Biochemist: The target is an ABC transporter substrate-binding protein from Gammaproteobacteria, possibly just one domain of it. The binder is an antibody Fv, numbered here straight along each chain.
Target: SDLLLMTTLIDPRHMLVLGPNCLFQEVLDEYGIVNAWQGETNFWGSTAVSIDRLAMYKEADVICFDHGNSTDMNALMATPLWQAMPFVRAGRFHR
Starting design: VH: EVQLQQSGAELVRPGALVKLSCKASGFTITDYVIHWVKQRPEQGLELIGWILPRRGKTIYDPKFQDKASITADTSSNTAYLQLSSLTSEDTAVYYCARQYLFYLDYWGQGTTLTVSS VL: DIKMTQSPSSMSASLGESVTITCKASRDINLVLSWYQQKPWKSPKTLIYYAKSLADGVPSRFSGSGSGQDYSLTISSLESDDTATYYCLQFQDELPTFGSGTKLELK

Here is the predicted structure of the unmutated complex.
Amino acid sequence: SDLLLMTTLIDPRHMLVLGPNCLFQEVLDEYGIVNAWQGETNFWGSTAVSIDRLAMYKEADVICFDHGNSTDMNALMATPLWQAMPFVRAGRFHR
Amino acid sequence: EVQLQQSGAELVRPGALVKLSCKASGFTITDYVIHWVKQRPEQGLELIGWILPRRGKTIYDPKFQDKASITADTSSNTAYLQLSSLTSEDTAVYYCARQYLFYLDYWGQGTTLTVSS
Amino acid sequence: DIKMTQSPSSMSASLGESVTITCKASRDINLVLSWYQQKPWKSPKTLIYYAKSLADGVPSRFSGSGSGQDYSLTISSLESDDTATYYCLQFQDELPTFGSGTKLELK
Repeated sequence: SDLLLMTTLIDPRHMLVLGPNCLFQEVLDEYGIVNAWQGETNFWGSTAVSIDRLAMYKEADVICFDHGNSTDMNALMATPLWQAMPFVRAGRFHR
Repeated sequence: EVQLQQSGAELVRPGALVKLSCKASGFTITDYVIHWVKQRPEQGLELIGWILPRRGKTIYDPKFQDKASITADTSSNTAYLQLSSLTSEDTAVYYCARQYLFYLDYWGQGTTLTVSS
Repeated sequence: DIKMTQSPSSMSASLGESVTITCKASRDINLVLSWYQQKPWKSPKTLIYYAKSLADGVPSRFSGSGSGQDYSLTISSLESDDTATYYCLQFQDELPTFGSGTKLELK
């Protein structure tokens, strides 16, 4: 789809979400990709959210930026809760 | 392979002007915020300001507003820090650093500036 | 401007001990804080980003914690190589600001 939620894992229960004001969005705009985040962010275009809020994203592709050792991310991805997320079940999660 | 190569040490007189450079390789500076950071001898790190070359946007810490000028030349993939009206307080090591998302992931090696009569 | 209050300014500790360095922000910075290590005559090196995430190649004896305005860096099982000055940096607002630094010396 043309709708994207950009994230990175902070801890086992929180993601950092990148909103439309982030630096990456300018590149995505060239490809016509719309940022799925509609809430508030800080100046640099980010905000921390609980993992359970990701369940509301049923139509967006979700990417997660991995910055090295991702033991927490691997553990999260193995949970039944994560595997039941709409974007995971639909094959729209990308690492 | 990402690198920020800074210009060599400078020894200058008070009142002079100096322009320090920070050449990037392994990425295009157009798409990254480049920060300049000052460190006086045996002192902490201070942000001077930053530039986002794609938009030509610069932001300065107010204490450096009348001292520093940050520019970029995207054709040479180089950021610059110009310091004017130099005094002994400007004697420091100056770093450039690349912002990735919400932290500084690569730093230049630093340029030592000595202001001496 | 968000002011970062870092403490202590210096400390001395023995090999094998654990130490904790703190940074307090003047406003909520919502986990957007990073920690840097600077050894003498060297550029700073990223240790931790997003308050808790370890940068590549950083030993697991370094850890970050905190939320809101209060953040900590803990170094367990201190080694002589940990002699350095440590800084926090917030990226919540337009002007990122460093803490004043903590000089750690090992006996």
How does the antibody sit?

Structural biologist: Both chains share the site. Target W44 is surrounded by H:V33, H:W50, H:Q99, H:F102, L:F91 and L:P96. H:F102 also reaches target L16, L18 and S46. Nearby, H:Y100, H:L101, H:Y103, L:Y49 and L:Y50 gather around target H67. Charge pairs sit toward the edges: H:R54 and H:R55 with target E26, and L:K52 with target D11. Keep in mind that the structures are models and the binding effects were predicted by scoring those modelled interfaces, so nothing here is measured.

Biochemist: The first candidate carries H:L52→V, in CDR-H2. The leucine only grazes target L23. What does trimming it do?

Structural biologist: Predicted affinity is essentially unchanged, so the working design stays as it is. V52 has no lasting contact with the target. Both side chains are nonpolar, and the leucine had little contact to lose, which probably explains the flat result.

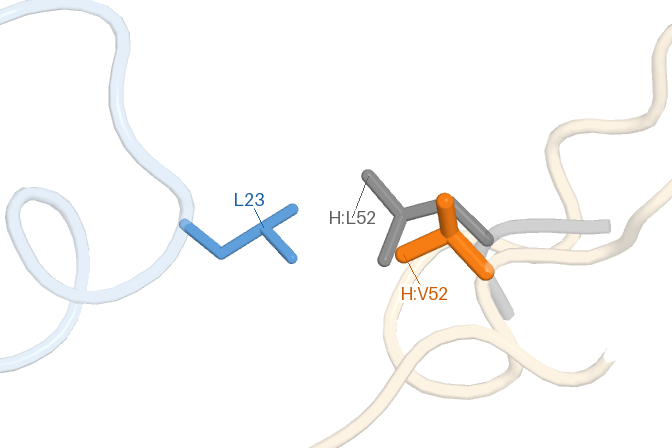
Close-up of H:L52→V, with the old side chain gray, the new one orange and target L23 blue. Here and below, any dashes link polar atoms that lie close in one sampled model; the text goes by what most predictions agree on, which may be fewer bonds.

Biochemist: Next is L:F91→L, in CDR-L3. The phenylalanine lies against target W44, so this edit swaps an aromatic ring for a branched aliphatic chain.

Structural biologist: The model sees no real difference, and F91 remains in the working design. L91 still rests against W44, and its backbone now hydrogen-bonds that residue. Elsewhere, L:N30 loses its hydrogen bond to target T47, while L:L31 and L:Y50 each lose a contact. Leucine is also nonpolar, so it can presumably stand in for the ring against W44.

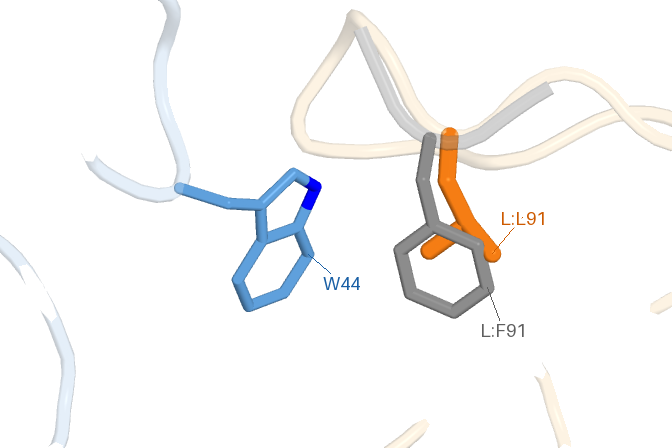
Close-up of L:F91→L beside target W44.

Biochemist: L:D93→R reverses a charge in the same loop. The aspartate's listed contact is a hydrogen bond from its backbone to target W44. Does the charge matter?

Structural biologist: Not noticeably: predicted binding holds level, and the edit is not carried forward. R93 makes the same backbone hydrogen bond, though H:L101 loses its contact with target H67. Since the backbone does the work at this position, the side chain's charge may count for little.

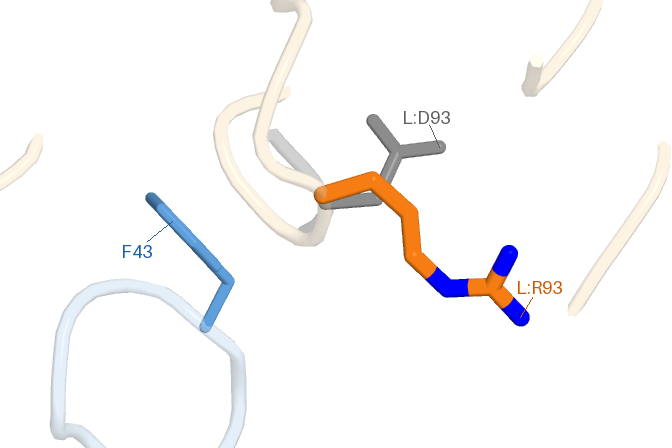
Close-up of L:D93→R, with target F43 drawn.

Biochemist: Now CDR-H3, with H:Y100→R. The tyrosine lies against target H67. Can a long, positively charged side chain replace it?

Structural biologist: The prediction is again about even, and Y100 stays. R100 only skims H67, so most of the tyrosine's contact is gone without a visible penalty. The contacts don't explain why that costs nothing.

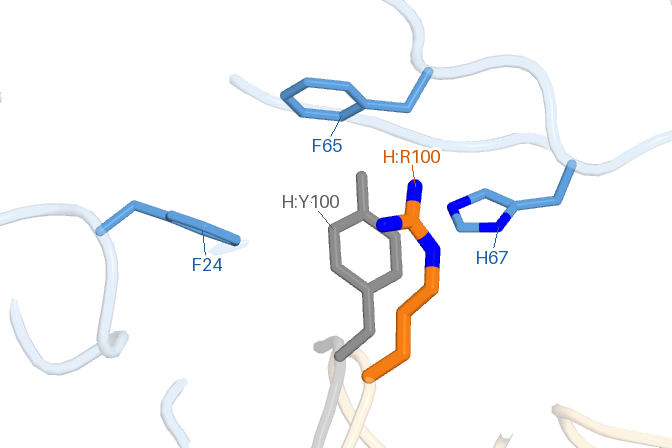
Close-up of H:Y100→R near target F24, F65 and H67.

Biochemist: This candidate has two edits. H:Y103→F, in CDR-H3, removes a hydroxyl from a residue that hydrogen-bonds target H67. L:L31→Y, in CDR-L1, puts an aromatic side chain where leucine touches target I10 and A48.

Structural biologist: Together they give a predicted gain, and both join the working design. F103 gives up the hydrogen bond but rests against H67. Y31 keeps I10 and A48 and adds target H14, while H:L101 picks up target F65. The larger tyrosine plausibly helps by covering more of the target, but the edits were never separated, so neither can claim the gain.

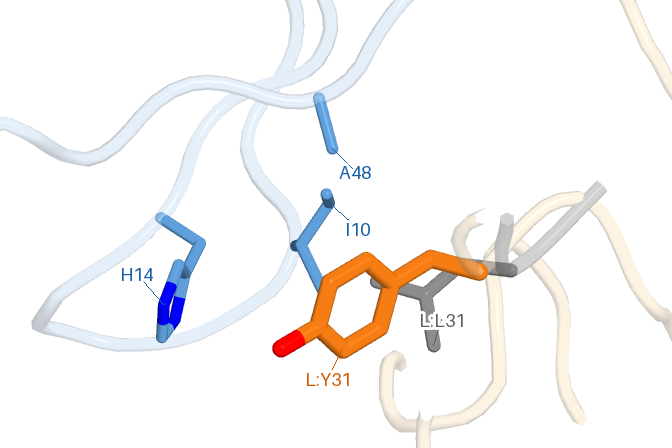
Close-up of L:L31→Y with target I10, H14 and A48.

Biochemist: Another pair, both in the light chain. L:S53→M, in CDR-L2, replaces a serine whose side chain hydrogen-bonds the backbone of target L9 and I10. L:Q92→S, in CDR-L3, shortens a glutamine that hydrogen-bonds target N42 and also pairs backbone to backbone with target F43.

Structural biologist: As a pair they leave predicted affinity about where it was, and neither is kept. M53 turns to target H67 instead of bonding the L9 and I10 backbone. S92 keeps the backbone pairing with F43 but loses N42, being too short to replace glutamine's reach. Contacts from H:L101, L:Y50 and L:P96 also drop out. With both changed at once, a small gain from one could be hiding a small loss from the other.

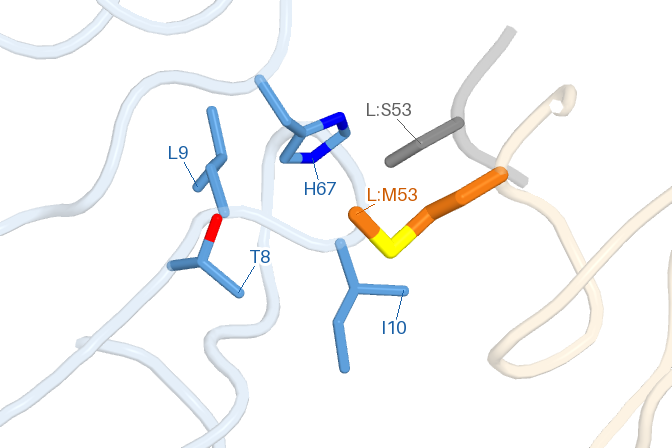
Close-up of L:S53→M with target T8, L9, I10 and H67.

Biochemist: H:T58→I is in CDR-H2, where the threonine has no steady contact with the target. Would a greasier side chain find one?

Structural biologist: It doesn't, and the computed ranking barely moves, so T58 remains. I58 has no steady contact either. A side chain that stays clear of the target would be expected to have little direct effect.

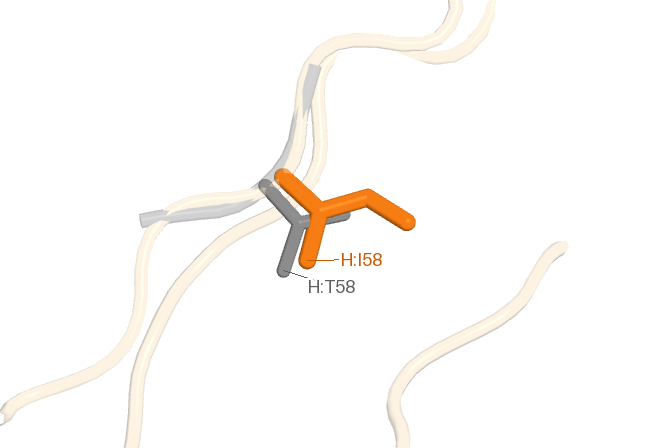
Close-up of H:T58→I, with no target residue close enough to be drawn.

Biochemist: L:Y49→I changes a framework residue beside CDR-L2. In the working design, the tyrosine rests against target H67. The edit removes both the ring and the hydroxyl.

Structural biologist: This candidate is more likely to bind, by the model, and I49 is carried forward. The isoleucine still touches H67. Around it, L:K52 gains target I10 and L:D56 gains target G68, while H:Y100 loses H67. A compact nonpolar side chain seems to suit this spot, perhaps because it leaves its neighbors more room.

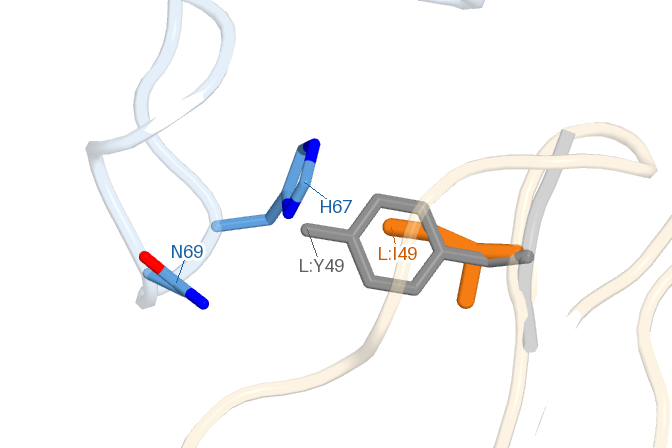
Close-up of L:Y49→I with target H67 and N69.

Biochemist: L:F91→L comes up again, now on the updated working design. F91 still lies against target W44. Does the new background change the answer?

Structural biologist: No, predicted binding is much the same, and F91 stays. L91 keeps W44, although L:Q92 loses its backbone pairing with target F43. In both backgrounds, then, either nonpolar side chain appears to serve against the tryptophan.

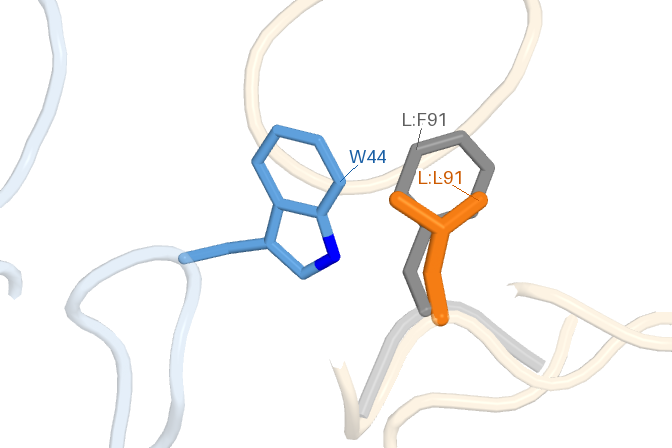
Close-up of L:F91→L beside target W44, on the updated working design.

Biochemist: H:F102→H goes to the center of CDR-H3. The phenylalanine touches target L16, L18, W44 and S46. Histidine is still aromatic, but smaller and more polar.

Structural biologist: The edit is predicted to diminish binding, so F102 is retained. H102 keeps W44 and S46, and even hydrogen-bonds S46, but it loses both leucines. Contacts made by H:L101, L:K52 and L:D56 disappear too. The likely reason is that a polar ring is a poor match for the nonpolar surface of L16 and L18, and one hydrogen bond doesn't make up for it.

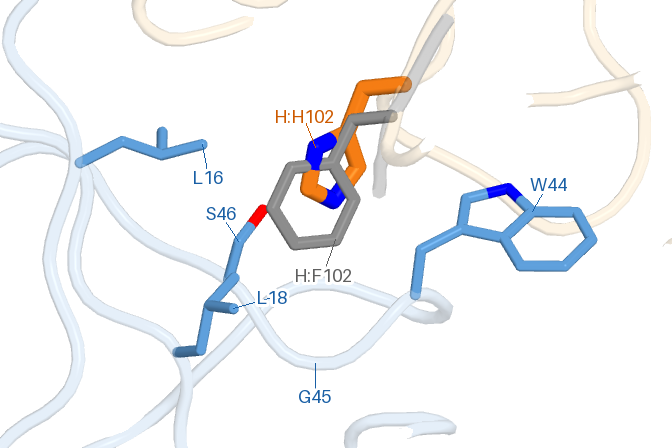
Close-up of H:F102→H with target L16, L18, W44, G45 and S46.

Biochemist: L:L54→M, in CDR-L2, exchanges one nonpolar side chain for another. The leucine's listed contact is a hydrogen bond from its backbone to target H67.

Structural biologist: The model rates the two as near equals, and L54 stays. M54 loses that backbone bond and merely brushes target N69, while H:L101 gains target T8. The side chains are similar in character, which fits a flat result.

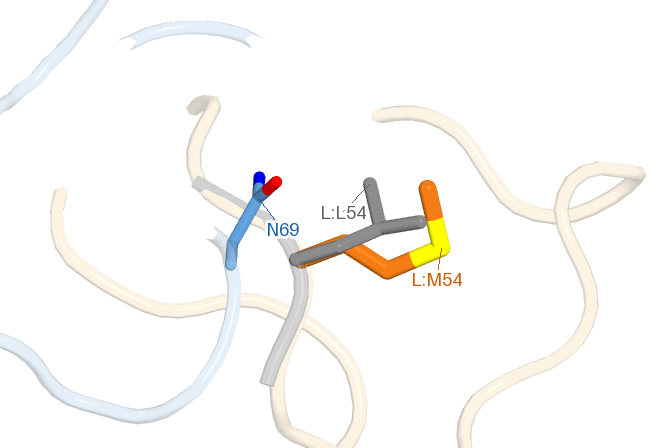
Close-up of L:L54→M with target N69.

Biochemist: Right beside it is L:A55→E. The alanine has only a glancing contact with target H67. This edit adds length and a negative charge.

Structural biologist: It is expected to enhance affinity, and E55 enters the working design. The glutamate lies against target G68. H:Y100 regains H67, H:D105 forms a hydrogen bond to H67, and L:I49 shifts from H67 to G68. L:Q92 loses its backbone pairing with F43. The longer side chain probably helps by reaching a loop that alanine is too short to cover. Whether its charge matters is unclear.

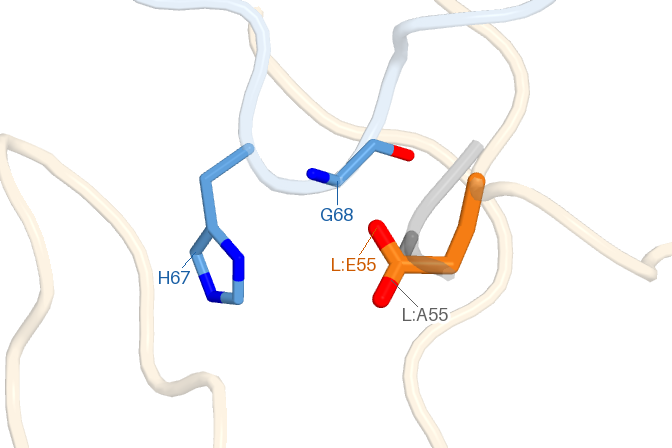
Close-up of L:A55→E with target H67 and G68.

Biochemist: Back to CDR-H3 for H:Y100→K. The tyrosine is again resting against target H67, and lysine would bring a flexible, positively charged chain.

Structural biologist: Predicted affinity is lower, and Y100 is kept. K100 does touch H67 and hydrogen-bonds it, yet H:D105 loses its own hydrogen bond to H67, and L:I49 lets go of target G68 and N69. Lysine lacks the tyrosine's aromatic ring, which may be part of the cost. Arginine lacks it too and was neutral here, but that was in the starting design, so the surroundings seem to matter.

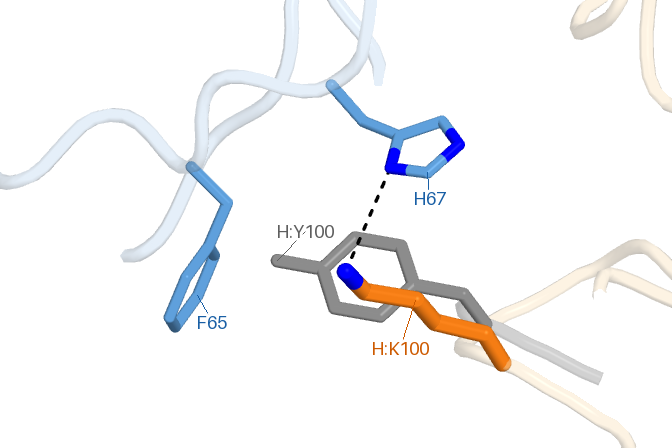
Close-up of H:Y100→K with target F65 and H67.

Biochemist: Two edits again. H:Q99→W, in CDR-H3, puts a large aromatic residue where glutamine touches target W44. L:L54→Q, in CDR-L2, makes a nonpolar side chain polar; that leucine's backbone now hydrogen-bonds target D72.

Structural biologist: The pair brings a predicted loss, and neither edit is adopted. W99 keeps W44 and adds target L23, but Q54 loses the backbone bond and just grazes G68 and N69. H:Y100 and H:D105 also lose their contacts with H67. The tryptophan's bulk may disturb its neighbors, but the pair can't show which edit is to blame.

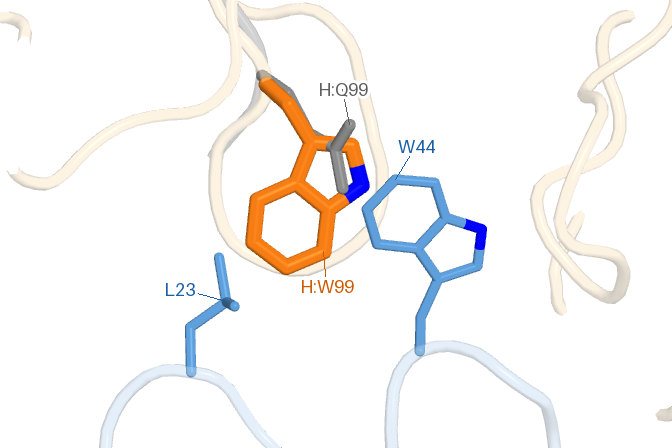
Close-up of H:Q99→W with target L23 and W44.

Biochemist: H:Y100→F is the gentlest edit at this position: the ring stays, and only the hydroxyl goes. The tyrosine's listed contact is with target H67.

Structural biologist: Even so, it is predicted to reduce affinity, and Y100 remains. F100 still rests against H67, and H:F103 now does too. The losses are in the light chain: L:I49 leaves G68, and L:S53 and L:L54 lose backbone hydrogen bonds to target I10 and D72. The polar hydroxyl seems to be worth keeping, though the listed contacts don't show what it does.

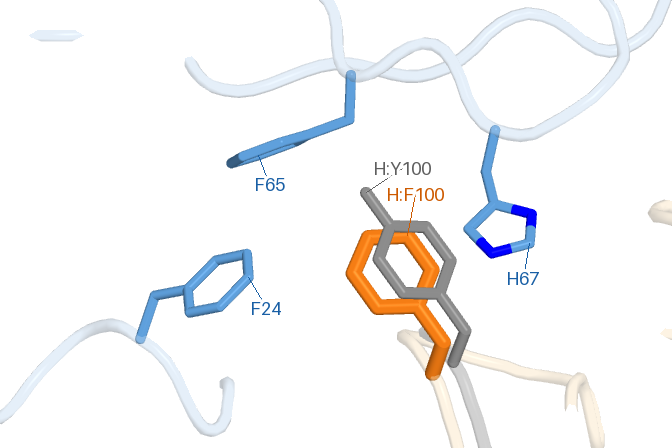
Close-up of H:Y100→F with target F24, F65 and H67.

Biochemist: So which design comes out on top?

Structural biologist: The one completed by L:A55→E. It carries H:Y103→F, L:L31→Y, L:Y49→I and L:A55→E, and it is predicted to bind far better than the start. Confidence in its modelled interface is only moderate.
Final design: VH: EVQLQQSGAELVRPGALVKLSCKASGFTITDYVIHWVKQRPEQGLELIGWILPRRGKTIYDPKFQDKASITADTSSNTAYLQLSSLTSEDTAVYYCARQYLFFLDYWGQGTTLTVSS VL: DIKMTQSPSSMSASLGESVTITCKASRDINYVLSWYQQKPWKSPKTLIIYAKSLEDGVPSRFSGSGSGQDYSLTISSLESDDTATYYCLQFQDELPTFGSGTKLELK

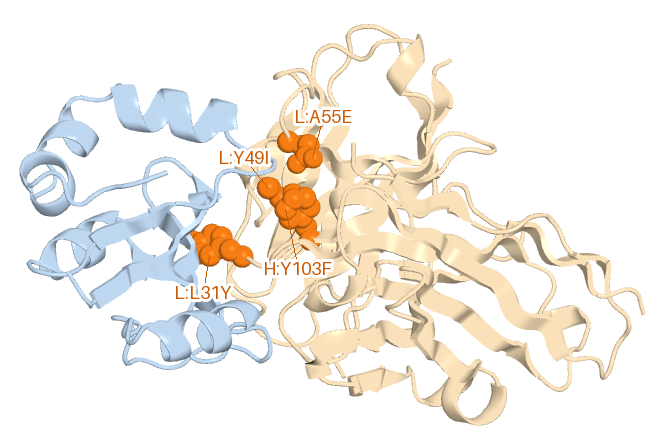
The whole final complex, with the target pale blue, the binder pale orange and the side chains that differ from the start shown as orange spheres.

Biochemist: What does this target want from a binder?

Structural biologist: The predictions favor a nonpolar core around target W44, L16 and L18. H:102 should be phenylalanine rather than polar histidine. L:91 needs a nonpolar side chain, and phenylalanine and leucine score alike.

Around target H67 to N69, the predictions favor tyrosine at H:100. Phenylalanine and lysine lose there in the improved design, though arginine was neutral in the original one. L:49 does better with compact isoleucine than with tyrosine, and L:55 with glutamate, which can reach the loop, than with alanine. Tyrosine at L:31 and phenylalanine at H:103 are favored as a pair, with their separate shares unknown.

Some contacts stay in the final model but were never tested by substitution: H:R55 with target E26, L:K52 with target D11, and L:D56 with target G68 through T71. Keeping them is sensible, but unproven even by the model.

Avoid putting a polar side chain against the two leucines, and avoid combining tryptophan at H:99 with glutamine at L:54. Expect little from conservative changes at H:52 or H:58, which have little or no contact with the target. And don't judge an edit by its own contacts alone: lysine at H:100 gained a hydrogen bond and still lost ground.